Scientist: The target is a bacterial XRE family transcriptional regulator: MHLQSGETLRALMKQRGFSMARMGRYAGVSQSFIHRLCTGEKRSCKPRTAEHIAEALDVPVSLLFVLKESPTRGRNVHGSSTRKGSAA
The starting antibody Fv, numbered sequentially along each chain, is: VH: QVQLQQPGAELVMPGASVKLSCKASGYTFTKFSMHWVKQRPGEGLEWIGEIFIRRVVSNDNQKFKGKATLTVDKSSSTAYMQLSSLTSEDSAVYYCARQDFLFPPVAGLDYWGQGTSVTVSS VL: DIQMTQSPSSLSASLGGKVTITCKASQDIDGNLAWYQHKPGKGPRLLIHYASRLAPGIPSRFSGSGSGRDYSFSISNLEPVDIATYYCLQLNDLGTFGAGTKLELK

A model of the two together, with the target as the first chain:
């Protein structure tokens, strides 16, 4: 999955008081990996990592990440991930 | 009303283990983390660790590696800390405290238990 | 391993006065610092979170400031109910309490 904006990720983390070290531990990646996502040096991660980051911030995955889809699936890359859960 | 309920006291034998409970109510247990804090008589507060409830992933102070184990039971909204190989150094009050990430966030430990006084008999 | 140096260890002040307590981190903690009041026989109480944000229900005579490594906490218009021990806690990476400051009333 591809991160849409490192600045948006960083802003949400600061708003929620979620440090890069804590996010790394929650998502099962290093603090450096989270730092590189926030700065834009890294723009991709595994789908499970994207899910855990979005879960920690209590936002839909589609707010932060887009799926890089193969041409065989068609062009609606965002349509299957828009409604994550019913819990508010 | 948010509550974190802890037993008031535990008397335990040296070398044994004890499992301390922290029963949460009044909020969605899995949307928070739980922290554990130690205070020996006449001493300050000491951070033991944190468990992310939804992921069941803990972050522990290296000092307590092998001493404290953090677990949760989501079905009963209860966090646990097991202390092993007890010595007199483990005699203390142990607090649980939650951390809130919800909007608008309170980025600290906003609700605390009243503490469990653990006494390791000599 | 972030160290927190809290000063002073104790202080004595008059009713209606003002006190200031400081915490210095061994590295930049990006404002991830909170202040707690602790009275014997009770659980600690959150006063200030994220360096300067007043916790819900806490009087405005409590305040906090700071950034980077250096943080301050103040109580103005001291009341008898403010007799307690005060702690800072960093949660930037794991957690570390300051050593505490015992406040007594003259």
């Amino acid at each position: 999955m591809h991160l849409q904006s490192g600045e948006t990720l960083r802003a949400l983390m600061k708003q929620r008081g979620f440090s890069m070290a804590r996010m790394g531990r929650y998502a099962g990646v290093s603090q450096s990996f989270i730092h590189r996502l926030c700065t834009g040096e890294k723009r991709s991660c595994k789908p499970r990592t994207a899910e855990h980051i979005a879960e920690a911030l209590d936002v839909p995955v589609s707010l932060l990440f887009v799926l890089k889809e193969s041409p065989t699936r068609g062009r609606n890359v965002h349509g299957s991930s828009t409604r994550k859960g019913s819990a508010a | 009303q948010v509550q974190l309920q802890q037993p008031g006291a535990e008397l335990v034998m040296p070398g044994a283990s004890v499992k301390l409970s922290c029963k949460a109510s009044g909020y969605t247990f899995t949307k928070f983390s739980m922290h554990w804090v130690k205070q020996r008589p006449g001493e300050g507060l000491e951070w033991i660790g944190e468990i992310f409830i939804r992921r069941v992933v803990s972050n522990d102070n290296q000092k307590f590696k092998g001493k404290a184990t953090l677990t949760v039971d989501k079905s009963s909204s209860t966090a646990y800390m097991q202390l092993s190989s007890l010595t007199s150094e483990d005699s203390a009050v142990y607090y649980c405290a939650r951390q809130d990430f919800l909007f608008p966030p309170v980025a600290g430990l906003d609700y605390w238990g009243q503490g469990t006084s653990v006494t390791v008999s000599s | 391993d972030i160290q927190m140096t809290q000063s002073p260890s104790s202080l004595s002040a008059s009713l209606g006065g003002k006190v200031t307590i400081t915490c210095k981190a061994s590295q930049d903690i990006d404002g991830n610092l909170a202040w707690y009041q602790h009275k014997p026989g009770k659980g600690p109480r959150l006063l200030i979170h994220y360096a300067s944000r007043l916790a819900p229900g806490i009087p405005s005579r409590f305040s906090g400031s700071g950034s980077g490594r250096d943080y301050s906490f103040s109580i103005s218009n001291l009341e008898p109910v403010d007799i307690a021990t005060y702690y800072c806690l960093q949660l930037n990476d794991l957690g570390t309490f300051g050593a505490g400051t015992k406040l007594e009333l003259k």

Colleague: Every structure and every effect on binding here is a computational prediction, not a measurement.

Scientist: The first candidate is VH Q99M, in CDR-H3. The glutamine hydrogen-bonds to target R22. What happens?

Colleague: Predicted binding is improved, making this the best design so far. Methionine lies against R22, and VH K31 gains a salt bridge to target D58. Arginine's long hydrocarbon stem probably suits a flexible, nonpolar neighbor.

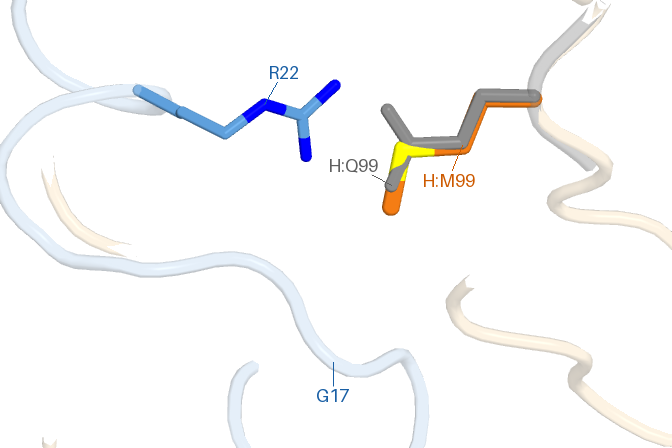
VH Q99M is shown near target G17 and R22, with the old side chain gray, the new one orange and target residues blue. Only one of the repeated predictions is pictured each time, with dashes for its possible hydrogen bonds; some don't hold up in repeat predictions, and the text doesn't count them.

Scientist: What about VH F101L? The phenylalanine contacts target F18, and its backbone hydrogen-bonds to R16.

Colleague: Predicted binding is essentially unchanged, so F101 stays. The hydrogen bond goes, but leucine still meets F18, suggesting that this contact needs no aromatic ring.

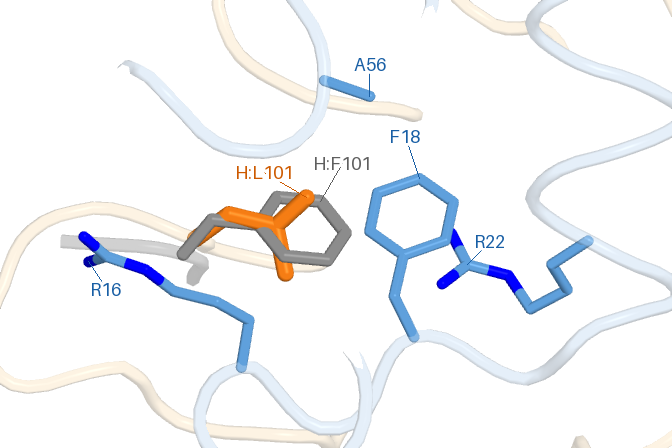
VH F101L is shown with target R16, F18, R22 and A56.

Scientist: And VL L91G, in CDR-L3, where leucine only grazes target S19 and R22?

Colleague: It makes little difference by the score and isn't kept. Glycine grazes the same residues, while VL R53 loses a hydrogen bond to target Q15's backbone. The leucine seems to contribute little.

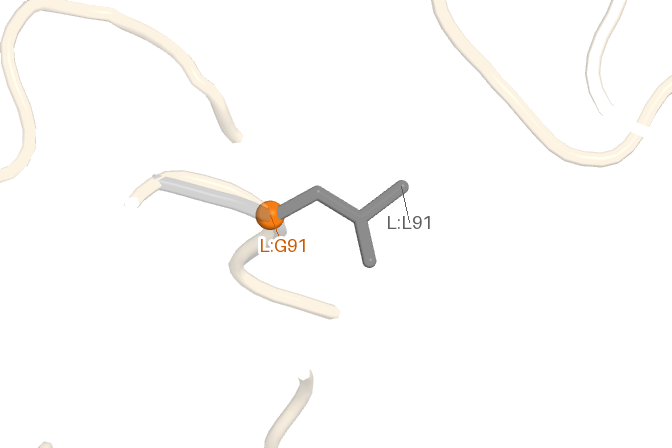
VL L91G is shown with no target residue close enough to draw.

Scientist: Next come VH S33K, E50M and F52S with VL L94R. S33 skims target R22, E50 forms a salt bridge with it, F52 contacts F18, R22 and Y26, and L94 rests against R25.

Colleague: Predicted affinity falls sharply, and no reliable binding arrangement emerges. Removing an acid and a ring while adding positive charges near target arginines plausibly hurts, though the effects can't be separated.

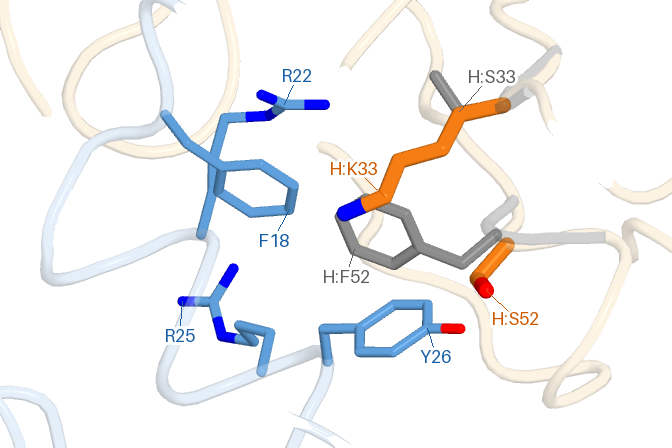
VH F52S and S33K are overlaid on the earlier design's pose, with target F18, R22, R25 and Y26.

Scientist: How about VH F52I, R55Y and F101D with VL R53W? Besides the F52 and F101 contacts, R55 touches target Y26 and H52 and hydrogen-bonds to Y26's backbone, while R53 bonds to Q15's backbone.

Colleague: This is far inferior by the score, with no dependable pose. Losing both phenylalanines may strip nonpolar cover from target F18, but no single substitution can be blamed.

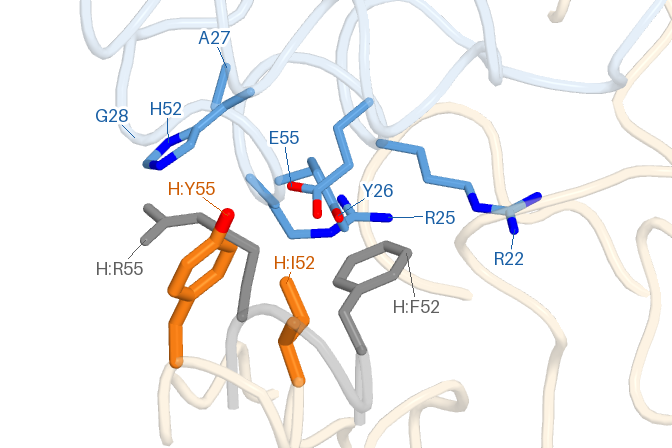
VH R55Y and F52I are shown with target R22, R25, Y26, A27, G28, H52 and E55.

Scientist: Take VL D93Q alone. The aspartate touches target A21 and forms a salt bridge with R25.

Colleague: Predicted binding is greatly reduced. Glutamine hydrogen-bonds to target Q31 instead, VH E50 picks up R25, and VH F52 loses F18. A neutral amide apparently can't replace the negative charge here.

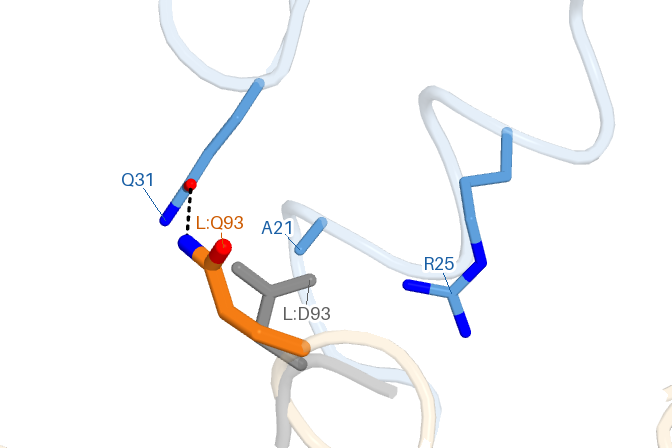
VL D93Q is shown with target A21, R25 and Q31.

Scientist: And VH E50P, at the CDR-H2 glutamate paired with target R22?

Colleague: Predicted affinity decreases steeply, leaving the pose uncertain. Proline removes the charge and may also distort the backbone, so either could be responsible.

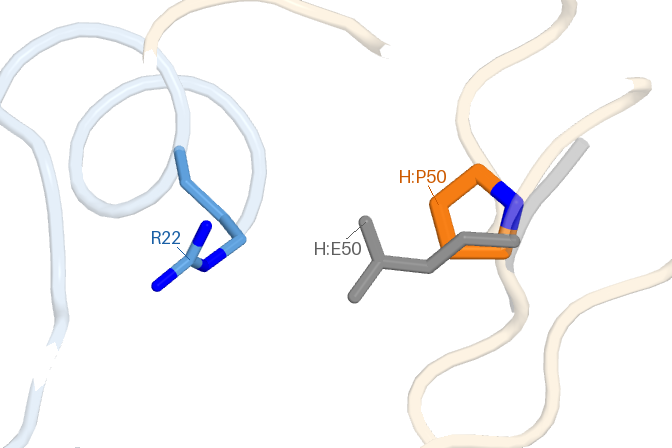
VH E50P is shown with target R22.

Scientist: Consider VH K31R, L102F and A107T with VL N32Y. K31 pairs with target D58, L102 has no stable contact, A107 brushes R16 and G17, and N32 brushes G17 and S19.

Colleague: Predicted affinity rises, and all four carry forward. Y32 covers target G17, F18 and S19 and hydrogen-bonds to F18's backbone. T107 meets G17 and F102 meets D58, although R31 has no steady contact here and VL R53 loses its bond. Fuller coverage of the target loop may explain the group's gain.

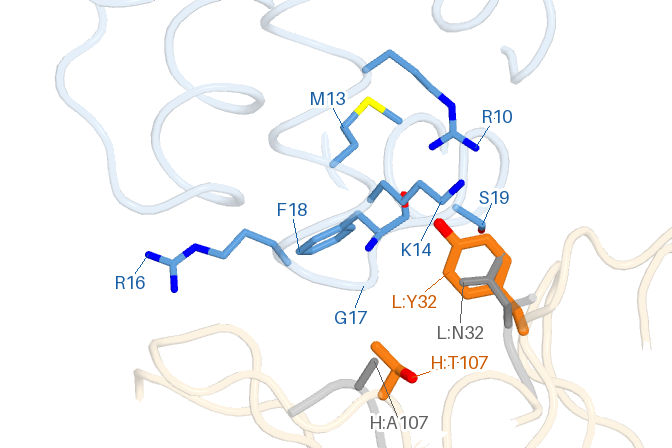
VL N32Y and VH A107T are shown with target R10, M13, K14 and R16 through S19.

Scientist: Now VH E50W and R54K with VL Y32F and D93W? E50 and D93 pair with the target arginines, R54 touches E55, and Y32 has that backbone bond.

Colleague: Predicted binding is severely reduced, and the complex can't be placed with confidence. Replacing both acids with bulky tryptophans is the likely problem, given the earlier single substitutions there.

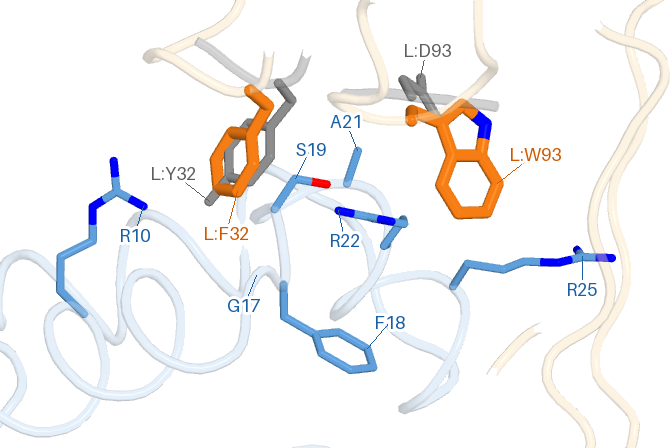
VL Y32F and D93W are shown with target R10, G17, F18, S19, A21, R22 and R25.

Scientist: What of VH V57L and D100A with VL G31S and N92Y? V57 grazes target R25, D100 and G31 lack steady contacts, and N92's backbone hydrogen-bonds to S19.

Colleague: The candidate is superior by the score and becomes the best design so far. Y92 keeps the backbone bond, lies against target S19, A21 and Q31, and hydrogen-bonds to Q31. L57 reaches Y26, A100 skims R16, and S31 stays uninvolved. VH R55 loses a hydrogen bond to H52, but the added contact surface may outweigh that.

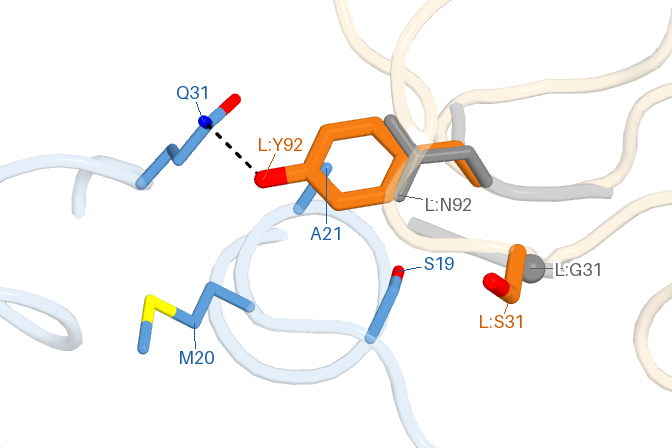
VL N92Y and G31S are shown with target S19, M20, A21 and Q31.

Scientist: Suppose we take VH L57V, M99Q and F101L with VL Y32N. The current residues contact target Y26, R22, F18 and the G17–S19 loop, respectively.

Colleague: Predicted affinity falls, so these are dropped. V57 and N32 make only glancing contacts, Q99 hydrogen-bonds to R22 again, and L101 retains F18. VH F52 gains R25 and R55 regains its H52 bond. Poorer packing is a plausible cause, consistent with methionine's earlier advantage.

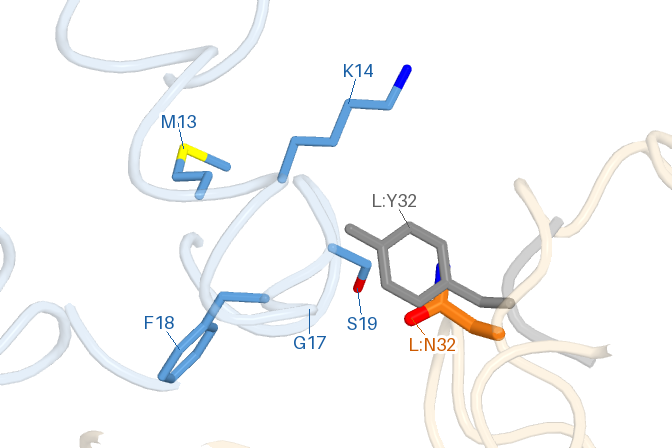
VL Y32N is shown with target M13, K14, G17, F18 and S19.

Scientist: And VH F52W and T107I with VL D30N and Y50H? F52 contacts target R22 and Y26, T107 contacts G17, and the VL pair only brush K14.

Colleague: Predicted binding holds level, and nothing is adopted. W52 adds F18, I107 keeps G17, and VH R55 bonds to H52, while N30 and H50 have no steady contacts. A larger ring seems to fit, and touching K14 looks dispensable.

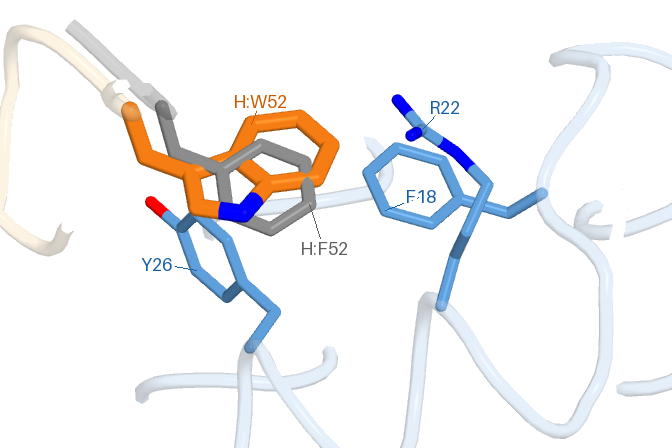
VH F52W is shown with target F18, R22 and Y26.

Scientist: What about VH L57I and A100T with VL Y32H and Y92N? L57 meets target Y26, A100 skims R16, and the tyrosines cover G17 through S19, A21 and Q31.

Colleague: Predicted binding is about unchanged, so the current residues stay. H32 covers the loop without the hydrogen bond, N92 keeps only its backbone bond, I57 loosens and T100 loses contact. VH F52 gains R25 and R55 bonds to H52. The contacts don't fully explain the tie, but neither tyrosine appears indispensable.

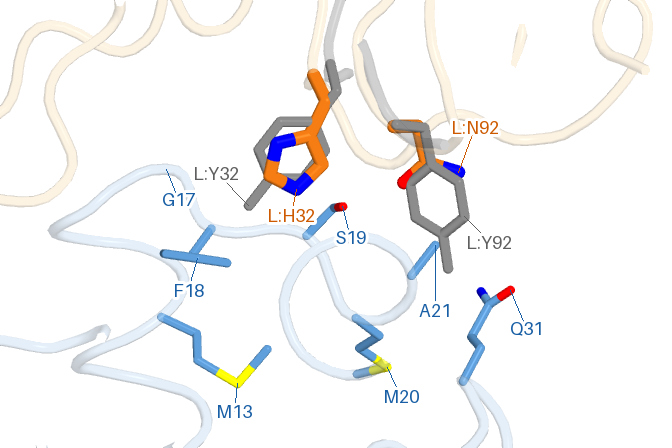
VL Y32H and Y92N are shown with target M13, G17 through A21, and Q31.

Scientist: How does VH F103S fare? The ring only just reaches target R16.

Colleague: Predicted affinity is about the same, and F103 stays. Serine also grazes R16, while VH T107 loses G17. This position looks peripheral.

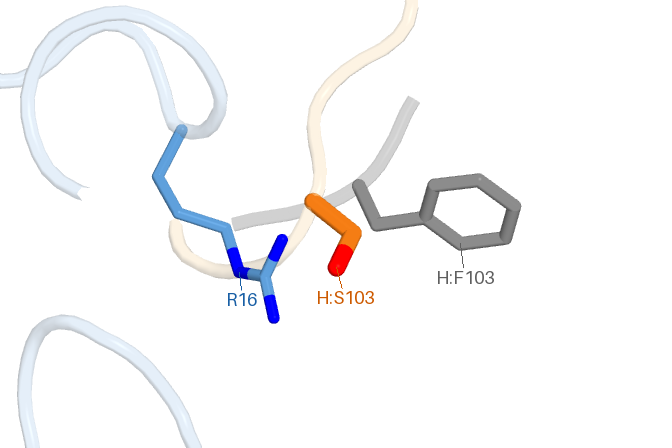
VH F103S is shown with target R16.

Scientist: Then VH R54I, R55W, F101V and F102W? R54 touches target E55, R55 holds Y26 and H52, F101 meets F18, and F102 now only skims R16, A56 and D58.

Colleague: Predicted affinity decreases greatly, despite new contacts. W55 hydrogen-bonds to Y26 and touches H52 and E55, W102 lies against E55, A56 and D58, and VH S33 bonds to R22. V101 keeps F18, while I54 only grazes Y26 and E55. Losing positive charge near acidic E55 may be the cost.

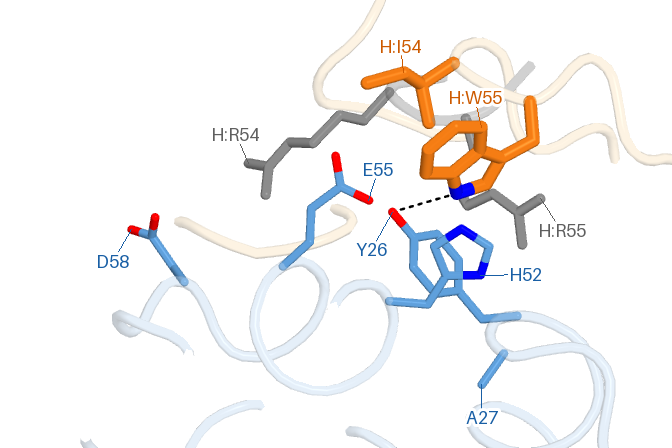
VH R55W and R54I are shown with target Y26, A27, H52, E55 and D58.

Scientist: And VH P105Q, where proline rests against target Q15?

Colleague: Predicted binding is effectively unchanged, so proline stays. Glutamine moves to R16, VH S33 bonds to R22, and F101 reaches Y26. This edge seems tolerant.

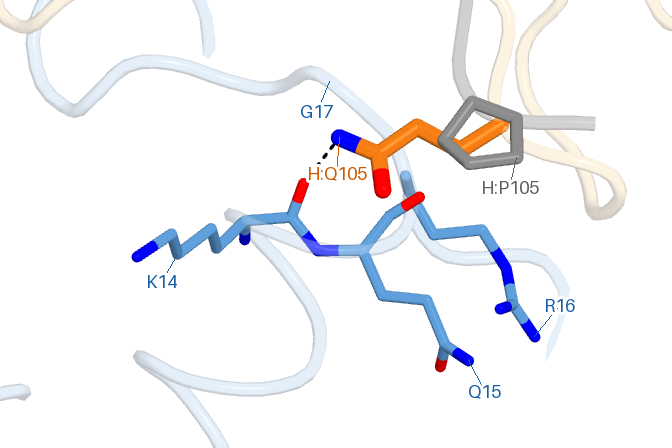
VH P105Q is shown with target K14, Q15, R16 and G17.

Scientist: Which design is best overall?

Colleague: The one with VH K31R, V57L, Q99M, D100A, L102F and A107T, plus VL G31S, N32Y and N92Y. Its predicted binding is greatly improved over the start, with a confidently modelled interface in which VH R31 does pair with target D58. Its sequence is: VH: QVQLQQPGAELVMPGASVKLSCKASGYTFTRFSMHWVKQRPGEGLEWIGEIFIRRVLSNDNQKFKGKATLTVDKSSSTAYMQLSSLTSEDSAVYYCARMAFFFPPVTGLDYWGQGTSVTVSS VL: DIQMTQSPSSLSASLGGKVTITCKASQDIDSYLAWYQHKPGKGPRLLIHYASRLAPGIPSRFSGSGSGRDYSFSISNLEPVDIATYYCLQLYDLGTFGAGTKLELK

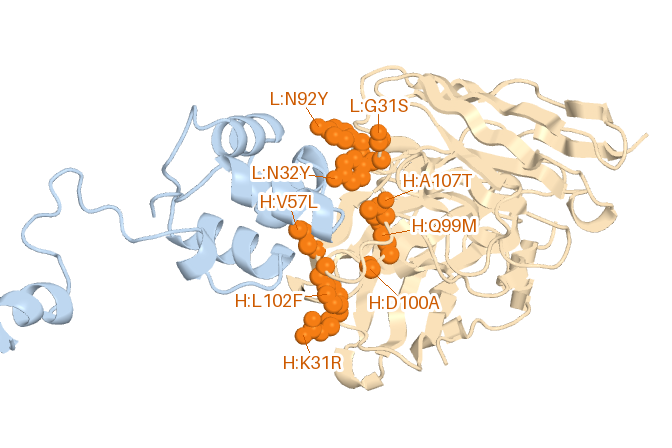
The final complex shows the target in pale blue, the binder in pale orange and the changed side chains as orange spheres.

Scientist: So what does this target want from a binder?

Colleague: The predictions favor acids at VH 50 and VL 93, facing target R22 and R25. Around them, they favor nonpolar packing: methionine at VH 99, an aromatic ring at VH 52, and phenylalanine or leucine at VH 101 against target F18. Rings at VL 32 look useful over the G17–S19 loop, and arginines at VH 54 and 55 appear to suit the E55 and Y26 region, though that evidence comes from grouped substitutions. VL 91, VH 103 and VH 105 seem more forgiving. They argue against removing either acid, crowding the target's arginines with positive charge, or trading the CDR-H2 arginines for hydrophobic bulk.